Researcher: The target is an SHSP domain-containing protein from Hadarchaeum: MVKLPMVAPEICAHYHSGQRYEIHVKLPMVKKENIELSFSKKGFCIKAPRDDVVFATCYKLELPVDTNRIKTKYYDVEGLLEIIAPLLKPVKTKRIPIE

The starting binder is a nanobody, numbered sequentially rather than by an antibody scheme: QVQLQESGGGLVQAGGSLRLSCAASGRISDDYLRAWFRQTPGKEREFVAAIYWDFDFQLYADSVKGRLTISRGNAKNTVSLQMNVLKPDDTAVYYCAALKGLQISDYDYWGQGTQVTVSS

Folding the sequences together gives this model.
């Protein structure tokens, strides 16, 4: 049995205007069909085997997301997984006057 | 200072089952994941399974998927590893851990290990 090393992929998560997370996961040379992505309201785990390593990690999000509205796109050439995860409850803001 | 302690290891016949437990001596922060690793002599410690405490989200190594199950234990601050359909290749020292990600760091908590031996 061949056991591949586990490596944490590079992840950048950006929070947009109280509405959603935009998450980028770098998975160089990974085939789209080998990507296993699992979400809950509070975060995700990813596993993406490649010939020499297995990319794997779990990433906690600060705000709950709506798992029914998650969208993904994988850019094969760049090895980039884009994830759009809308908040479960969009954040409301209120202007506070200065007196 | 938090300490982790494994229990439930032992000798079992191939095809058999064991249940490992890992108790923590105190509270571990919610941003830690709880995990099991295993190690055979002369080899590096191998990832087995992990669970994020807050949302019951599990990750498994391919070699154990469908046979081993990580879950919250019945007792407070415990995690369990249910091991079914055991094979001789599963023979190893099993370590529980509390990690920030799947990276080994100075801030990780590790148990002392429990031996699991699967005979043919």
């Amino acid at each position: 049995m061949v056991k591949l090393p586990m490596v944490a992929p590079e992840i950048c998560a950006h929070y947009h205007s109280g509405q959603r997370y935009e998450i980028h996961v770098k998975l160089p040379m990974v085939k789209k069909e080998n990507i296993e992505l699992s979400f809950s309201k509070k975060g995700f785990c990813i596993k993406a085997p490649r010939d020499d390593v297995v990319f794997a990690t779990c990433y906690k999000l600060e705000l709950p997301v709506d798992t029914n509205r998650i969208k993904t796109k994988y850019y094969d050439v760049e090895g980039l997984l884009e994830i759009i995860a809308p908040l479960l409850k969009p954040v409301k803001t209120k202007r506070i006057p200065i007196e | 200072q938090v300490q982790l302690q494994e229990s439930g290891g032992g000798l079992v016949q191939a095809g058999g089952s064991l249940r490992l437990s890992c108790a923590a001596s105190g509270r571990i922060s919610d941003d830690y994941l709880r995990a099991w690793f295993r190690q055979t002599p002369g080899k590096e410690r191998e990832f087995v399974a992990a669970i994020y405490w807050d949302f019951d989200f599990q990750l498994y190594a391919d070699s154990v998927k469908g046979r081993l199950t990580i879950s919250r234990g019945n007792a407070k601050n415990t995690v369990s590893l249910q091991m079914n359909v055991l094979k001789p290749d599963d023979t190893a020292v099993y370590y529980c851990a509390a990690l920030k990600g799947l990276q080994i760091s100075d801030y990780d908590y590790w148990g002392q290990g429990t031996q699991v031996t699967v005979s043919s």

Where do they meet?

Modeller: On target strands spanning Ser38 to Lys47 and Ala56 to Lys60, plus the N-terminal stretch. The binder's CDR2 covers the strands, with Asp54 pairing with target Lys60, while its framework and CDR3 reach the N-terminus. All structures and outcomes here are computed, with no experimental check.

Researcher: Give me a call on the binder mutations Leu33→Lys + Phe57→Met + Leu59→Tyr: keep, cut, or indifferent?

Modeller: Cut; predicted binding worsens. In CDR2, Phe57 originally rests against target Ser38 and Cys45, and Leu59 against target Lys47. The variant cannot be placed reliably, so the cause is unclear.

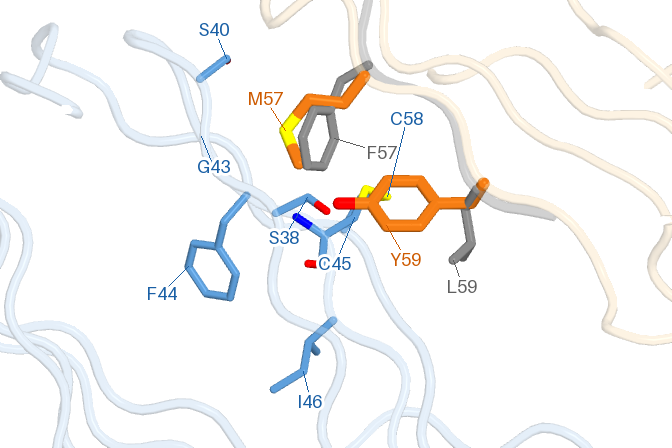
Phe57→Met and Leu59→Tyr laid onto the earlier pose near target Ser38 and Cys45, with old side chains gray, new ones orange and target residues blue. Here and below, any dashes link polar atoms that lie close in one sampled model; the text follows the consensus of the predictions, so the two can differ.

Researcher: Does Asp30→Gln + Phe55→Tyr + Phe57→Trp compromise recognition of the target?

Modeller: Yes, predicted recognition suffers, and no dependable pose emerges. CDR1's Asp30 only grazes target Lys60, but CDR2's Phe55 lies against target Lys42, Gly43 and Lys60. An added hydroxyl might fit poorly there, though no mutation is isolated.

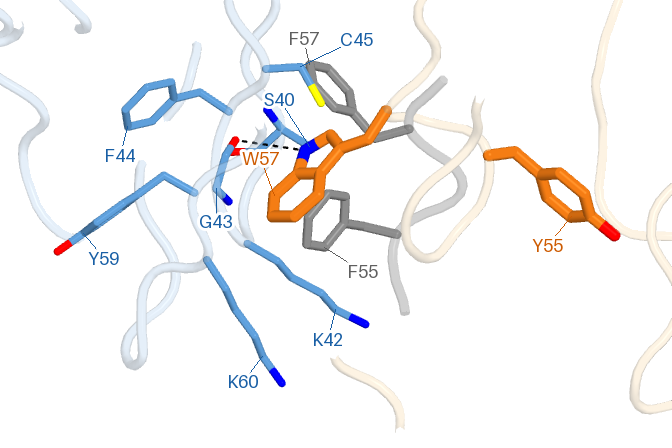
Phe57→Trp and Phe55→Tyr beside target Lys42, Gly43, Cys45 and Lys60.

Researcher: With Tyr52→Met + Phe55→Ile + Phe57→Ile, would the binder hold on more firmly?

Modeller: No, about as firmly as before, by prediction. Ile55 loses target Lys60, but Met52 reaches it while keeping target Cys58, and Ile57 spreads along the target's Ser38 strand. Nonpolar replacements seem tolerated in CDR2. The starting design remains the running best.

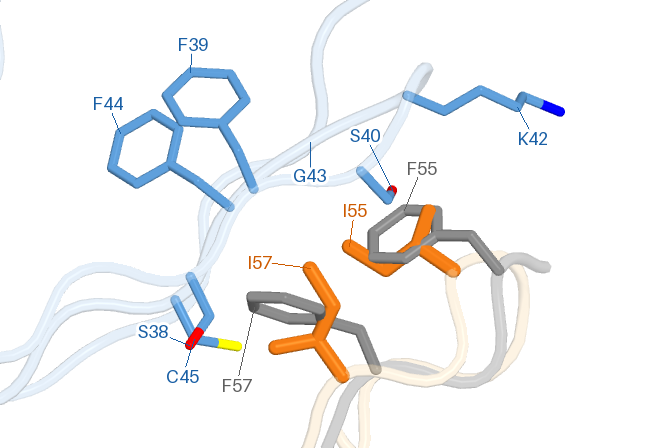
Phe57→Ile and Phe55→Ile near target Ser38, Lys42, Gly43 and Cys45.

Researcher: Keep or cut Leu33→Phe + Leu59→Ile + Gly101→Asp?

Modeller: Keep; predicted binding improves, making this the running best. Leu33 has no stable contact, whereas the larger Phe33 reaches target Thr57 and Cys58. Asp101 in CDR3 newly meets target Ala8, Ile59 only brushes the strands, and Asp54 gains a salt bridge to target Lys42. The ring plausibly fills a gap, but the credit is shared.

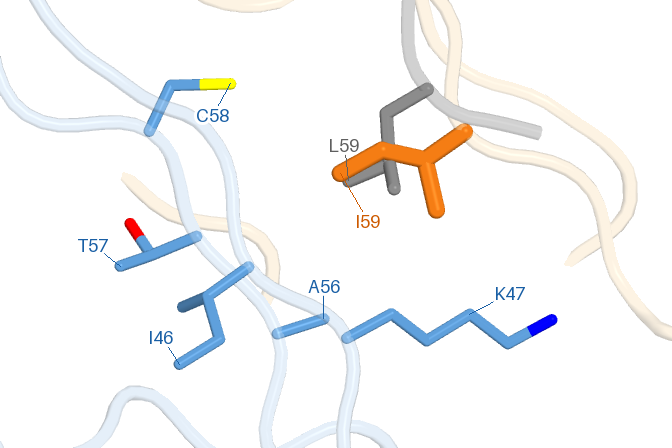
Leu59→Ile near target Ile46, Lys47, Thr57 and Cys58.

Researcher: Is recognition compromised by Tyr52→Arg + Asp54→Asn + Phe55→Asp?

Modeller: Yes, severely in the prediction, which yields no trustworthy pose. Charges replace the rings covering target Cys58, and Asn54 cannot form Asp54's salt bridges to target Lys42 and Lys60. Burying charge is a likely cost.

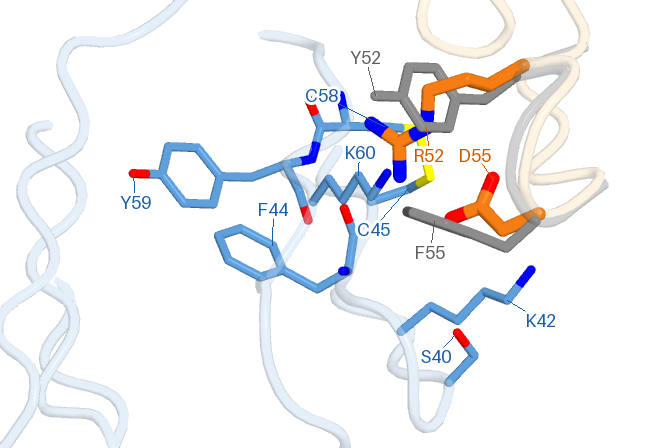
Phe55→Asp and Tyr52→Arg laid onto the earlier pose near target Lys42, Cys58 and Lys60.

Researcher: Would Asp30→Ser + Tyr52→Phe + Asp106→Glu give a firmer hold?

Modeller: No, the modelled hold is about the same, so the running best stands. Positions 30 and 106 make no lasting contact either way, and Asp54 loses its bridge to target Lys42. Phe52 still covers target Cys58, suggesting the hydroxyl is dispensable.

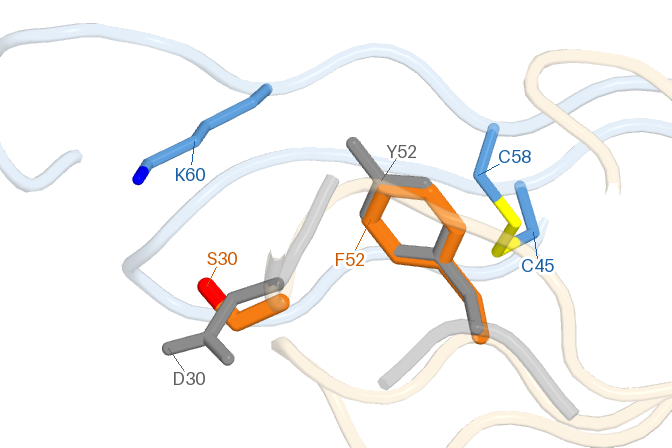
Tyr52→Phe and Asp30→Ser with target Cys45, Cys58 and Lys60.

Researcher: What is your call on Phe33→Asp + Tyr52→His + Phe55→Tyr?

Modeller: Cut; predicted binding falls sharply. All three original rings touch target Cys58, and each replacement is more polar. That probably suits the patch badly, although the variant's placement is too uncertain to show how.

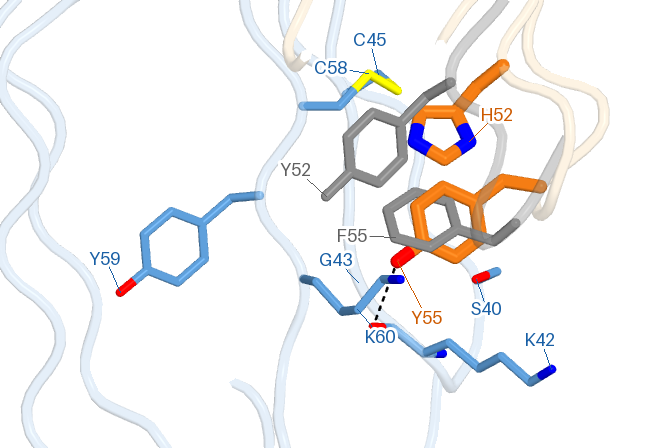
Phe55→Tyr and Tyr52→His near target Gly43, Cys45 and Cys58.

Researcher: Does Asp54→Glu + Gln58→Pro + Leu102→Phe harm recognition?

Modeller: Yes, it is predicted to, with no settled pose. Glu54 lengthens the acid paired with target Lys42 and Lys60, and Phe102 enlarges a CDR3 side chain on target Met6. The binder's Gln58 has no regular contact, but proline could distort CDR2's backbone.

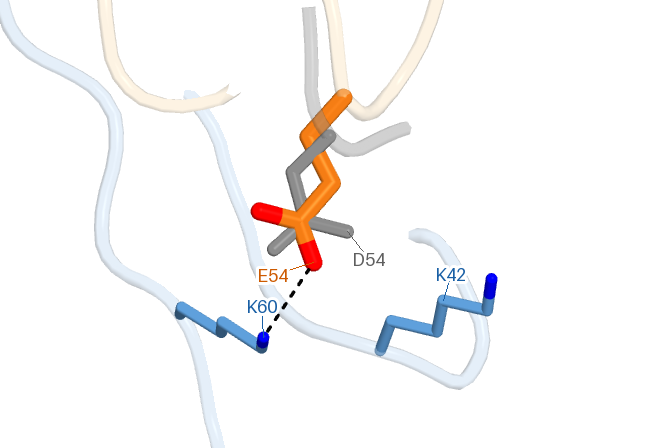
Asp54→Glu beside target Lys42 and Lys60.

Researcher: Would the binder grip more firmly with Tyr52→Trp + Asp54→Ser + Ile59→Val?

Modeller: No, the computed grip is much the same, and the running best stays. Ser54 trades the salt bridges for a backbone hydrogen bond with target Lys42. The pose shifts: Trp52 and Val59 reach target Met6, and framework Phe37 meets target Val2 and Leu4, but Phe33 leaves the strands. Gains and losses appear to cancel.

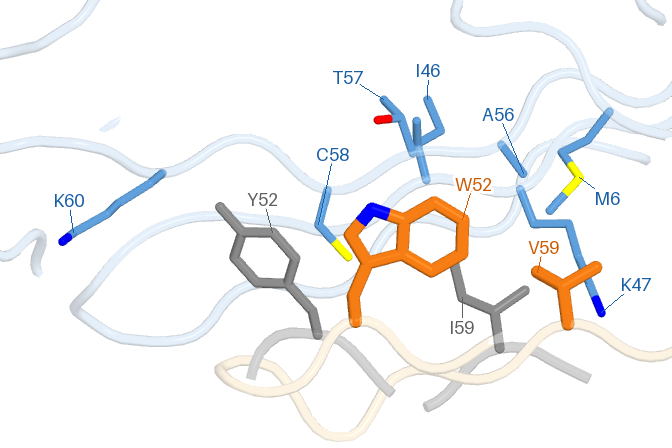
Tyr52→Trp and Ile59→Val near target Met6, Lys47 and Cys58.

Researcher: Keep or cut Phe57→Trp + Leu102→Phe + Tyr107→Asp?

Modeller: Keep; predicted binding improves, and this becomes the running best. Trp57 leaves target Ser38 to span target Cys45 and Cys58. Phe102 adds target Ala56 and Thr57 to Met6, while Asp107 makes no persistent contact. The binder shifts, losing Tyr60's backbone hydrogen bond to target Lys47 but bringing framework Phe37 and Arg45 onto target Val2. Broader nonpolar coverage may explain the gain. Both new rings appear in earlier losing variants, so their companions evidently matter.

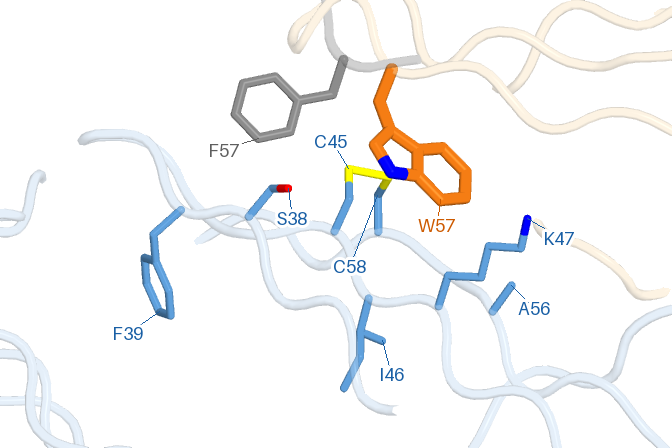
Phe57→Trp near target Ser38, Cys45 and Cys58.

Researcher: Does Phe33→Leu + Tyr52→Phe + Phe55→Ala compromise recognition?

Modeller: Yes, predicted recognition drops steeply, leaving no credible pose. Phe52 is tolerated elsewhere and Leu33 is the starting residue, so suspicion falls on Ala55, too small to replace a ring touching target Lys42 through Cys45, Cys58 and Lys60. That remains an inference.

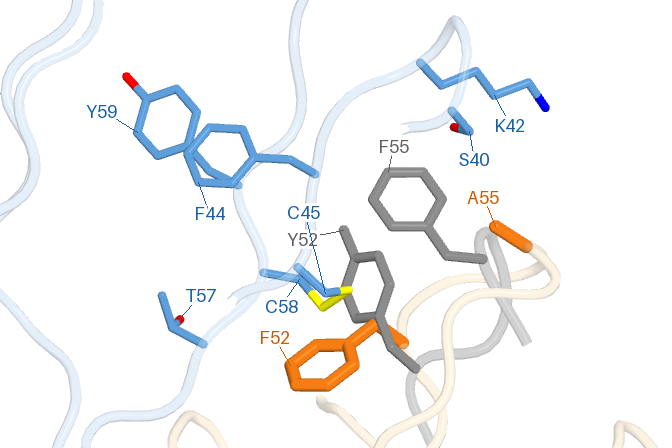
Phe55→Ala and Tyr52→Phe near target Lys42, Phe44, Cys45 and Cys58.

Researcher: Would Phe33→Tyr + Tyr52→Asp + Phe102→Tyr make the hold firmer?

Modeller: No, it is expected to be far weaker, and the binder's position is unresolved. Asp52 puts charge where a ring covers target Cys58. The tyrosines add hydroxyls near target Thr57 and Met6, possibly without partners to replace water.

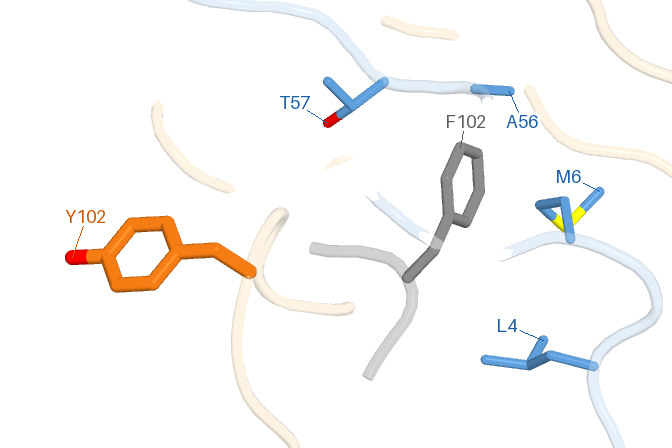
Phe102→Tyr laid onto the earlier pose near target Met6, Ala56 and Thr57.

Researcher: Your call on Tyr52→Glu + Ile59→Leu + Phe102→Tyr?

Modeller: Cut; predicted binding is far worse, with no reliable placement. Leu59 is a mild change beside target Met6 and Lys47. An acid at 52 and tyrosine at 102 again arrive together, so I cannot separate their effects.

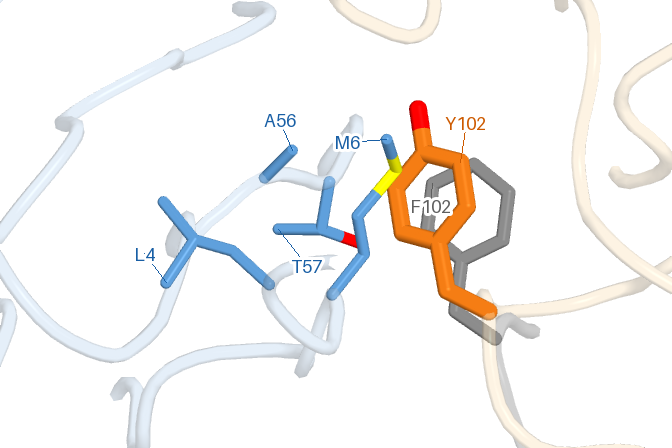
Phe102→Tyr near target Leu4, Met6, Ala56 and Thr57.

Researcher: Is recognition compromised by Trp53→Leu + Ile59→Leu + Phe102→Leu?

Modeller: No, predicted recognition improves, giving a new running best. Leu59 retains target Met6 and Lys47, Leu102 keeps target Met6 and Ala56 but loses Thr57, and Trp57 gains target Ile46. CDR2's position 53 has no sustained contact before or after. These small differences do not clearly explain the improvement.

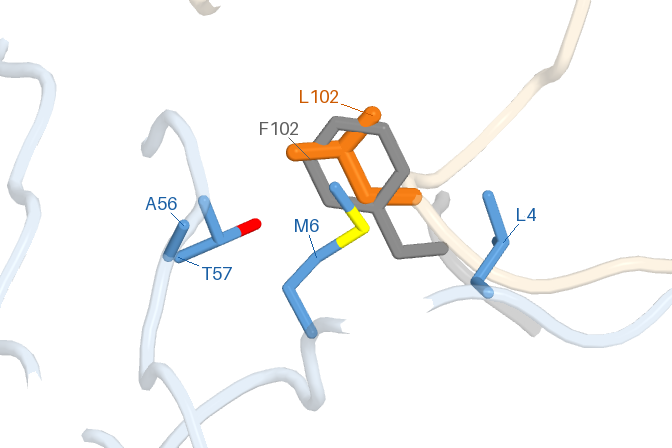
Phe102→Leu near target Met6, Ala56 and Thr57.

Researcher: With Asp54→Gly + Leu59→Phe + Leu99→Ile, would the binder hold more firmly?

Modeller: No, less firmly by prediction. Gly54 forfeits the salt bridge to target Lys60, though Asp30 picks it up. Phe59 leaves target Lys47 and reaches Pro5, Val54 and Ala56, while Trp57 loses target Ile46 and Leu102 loses target Ala56. The ring may crowd its neighbours. Position 99 in CDR3 stays out of contact.

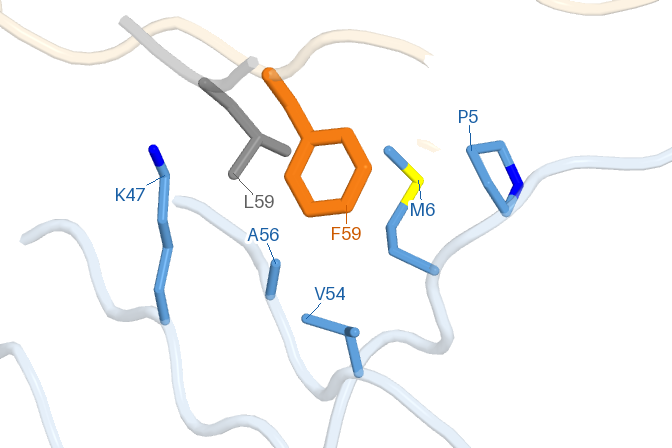
Leu59→Phe near target Pro5, Met6, Val54 and Ala56.

Researcher: Keep or cut Phe55→Tyr + Trp57→Arg + Leu99→Phe?

Modeller: Cut; predicted binding worsens greatly, and no convincing pose remains. Arg57 brings positive charge to target Cys45, Ile46 and Cys58, amid nearby lysines, probably a poor match. Tyr55 again adds polarity to a heavily used ring, and Phe99 adds bulk away from the contacts.

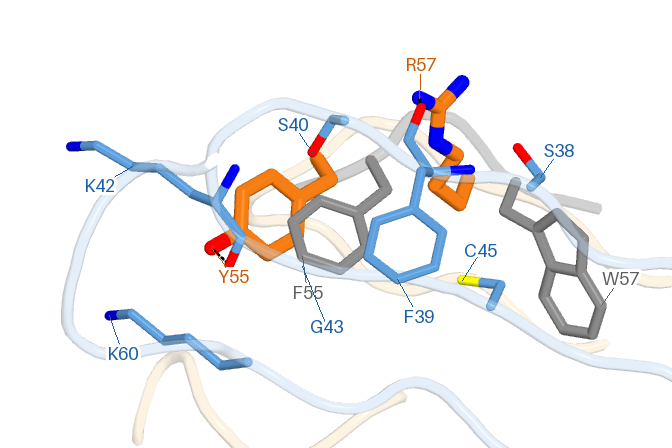
Phe55→Tyr and Trp57→Arg near target Lys42, Gly43, Cys45 and Lys60.

Researcher: Which design comes out best overall?

Modeller: The one carrying Leu33→Phe + Trp53→Leu + Phe57→Trp + Gly101→Asp + Tyr107→Asp, with both Leu59 and Leu102 restored. Its predicted binding is far better than the start's, with moderate confidence in the interface.

Its sequence is: QVQLQESGGGLVQAGGSLRLSCAASGRISDDYFRAWFRQTPGKEREFVAAIYLDFDWQLYADSVKGRLTISRGNAKNTVSLQMNVLKPDDTAVYYCAALKDLQISDDDYWGQGTQVTVSS

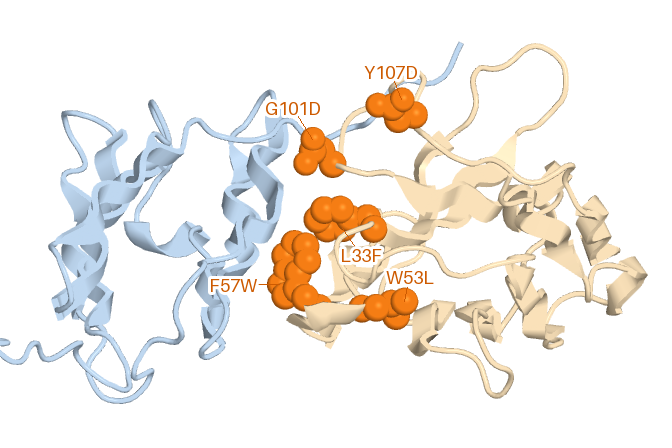
The whole final complex, target pale blue and binder pale orange, with side chains that differ from the start as orange spheres.

Researcher: So what does this target want from a binder?

Modeller: The predictions favor a nonpolar cover over target Cys45 and Cys58, supplied by binder Phe33, Tyr52, Phe55 and Trp57. Position 52 tolerates other large, uncharged, hydrophobic side chains, and 55 tolerates isoleucine. Leucines at 59 and 102 suit target Met6, while framework Phe37, Phe47 and Trp110, with CDR3's Ile104, cradle the target's N-terminal stretch. Asp54 complements target Lys60, though serine can serve in a shifted pose.

Since mutations come in groups, the warnings are inferences: avoid charge at 33, 52, 55 or 57, histidine at 52, alanine at 55, tyrosine at 55 or 102, and aromatic rings at 59.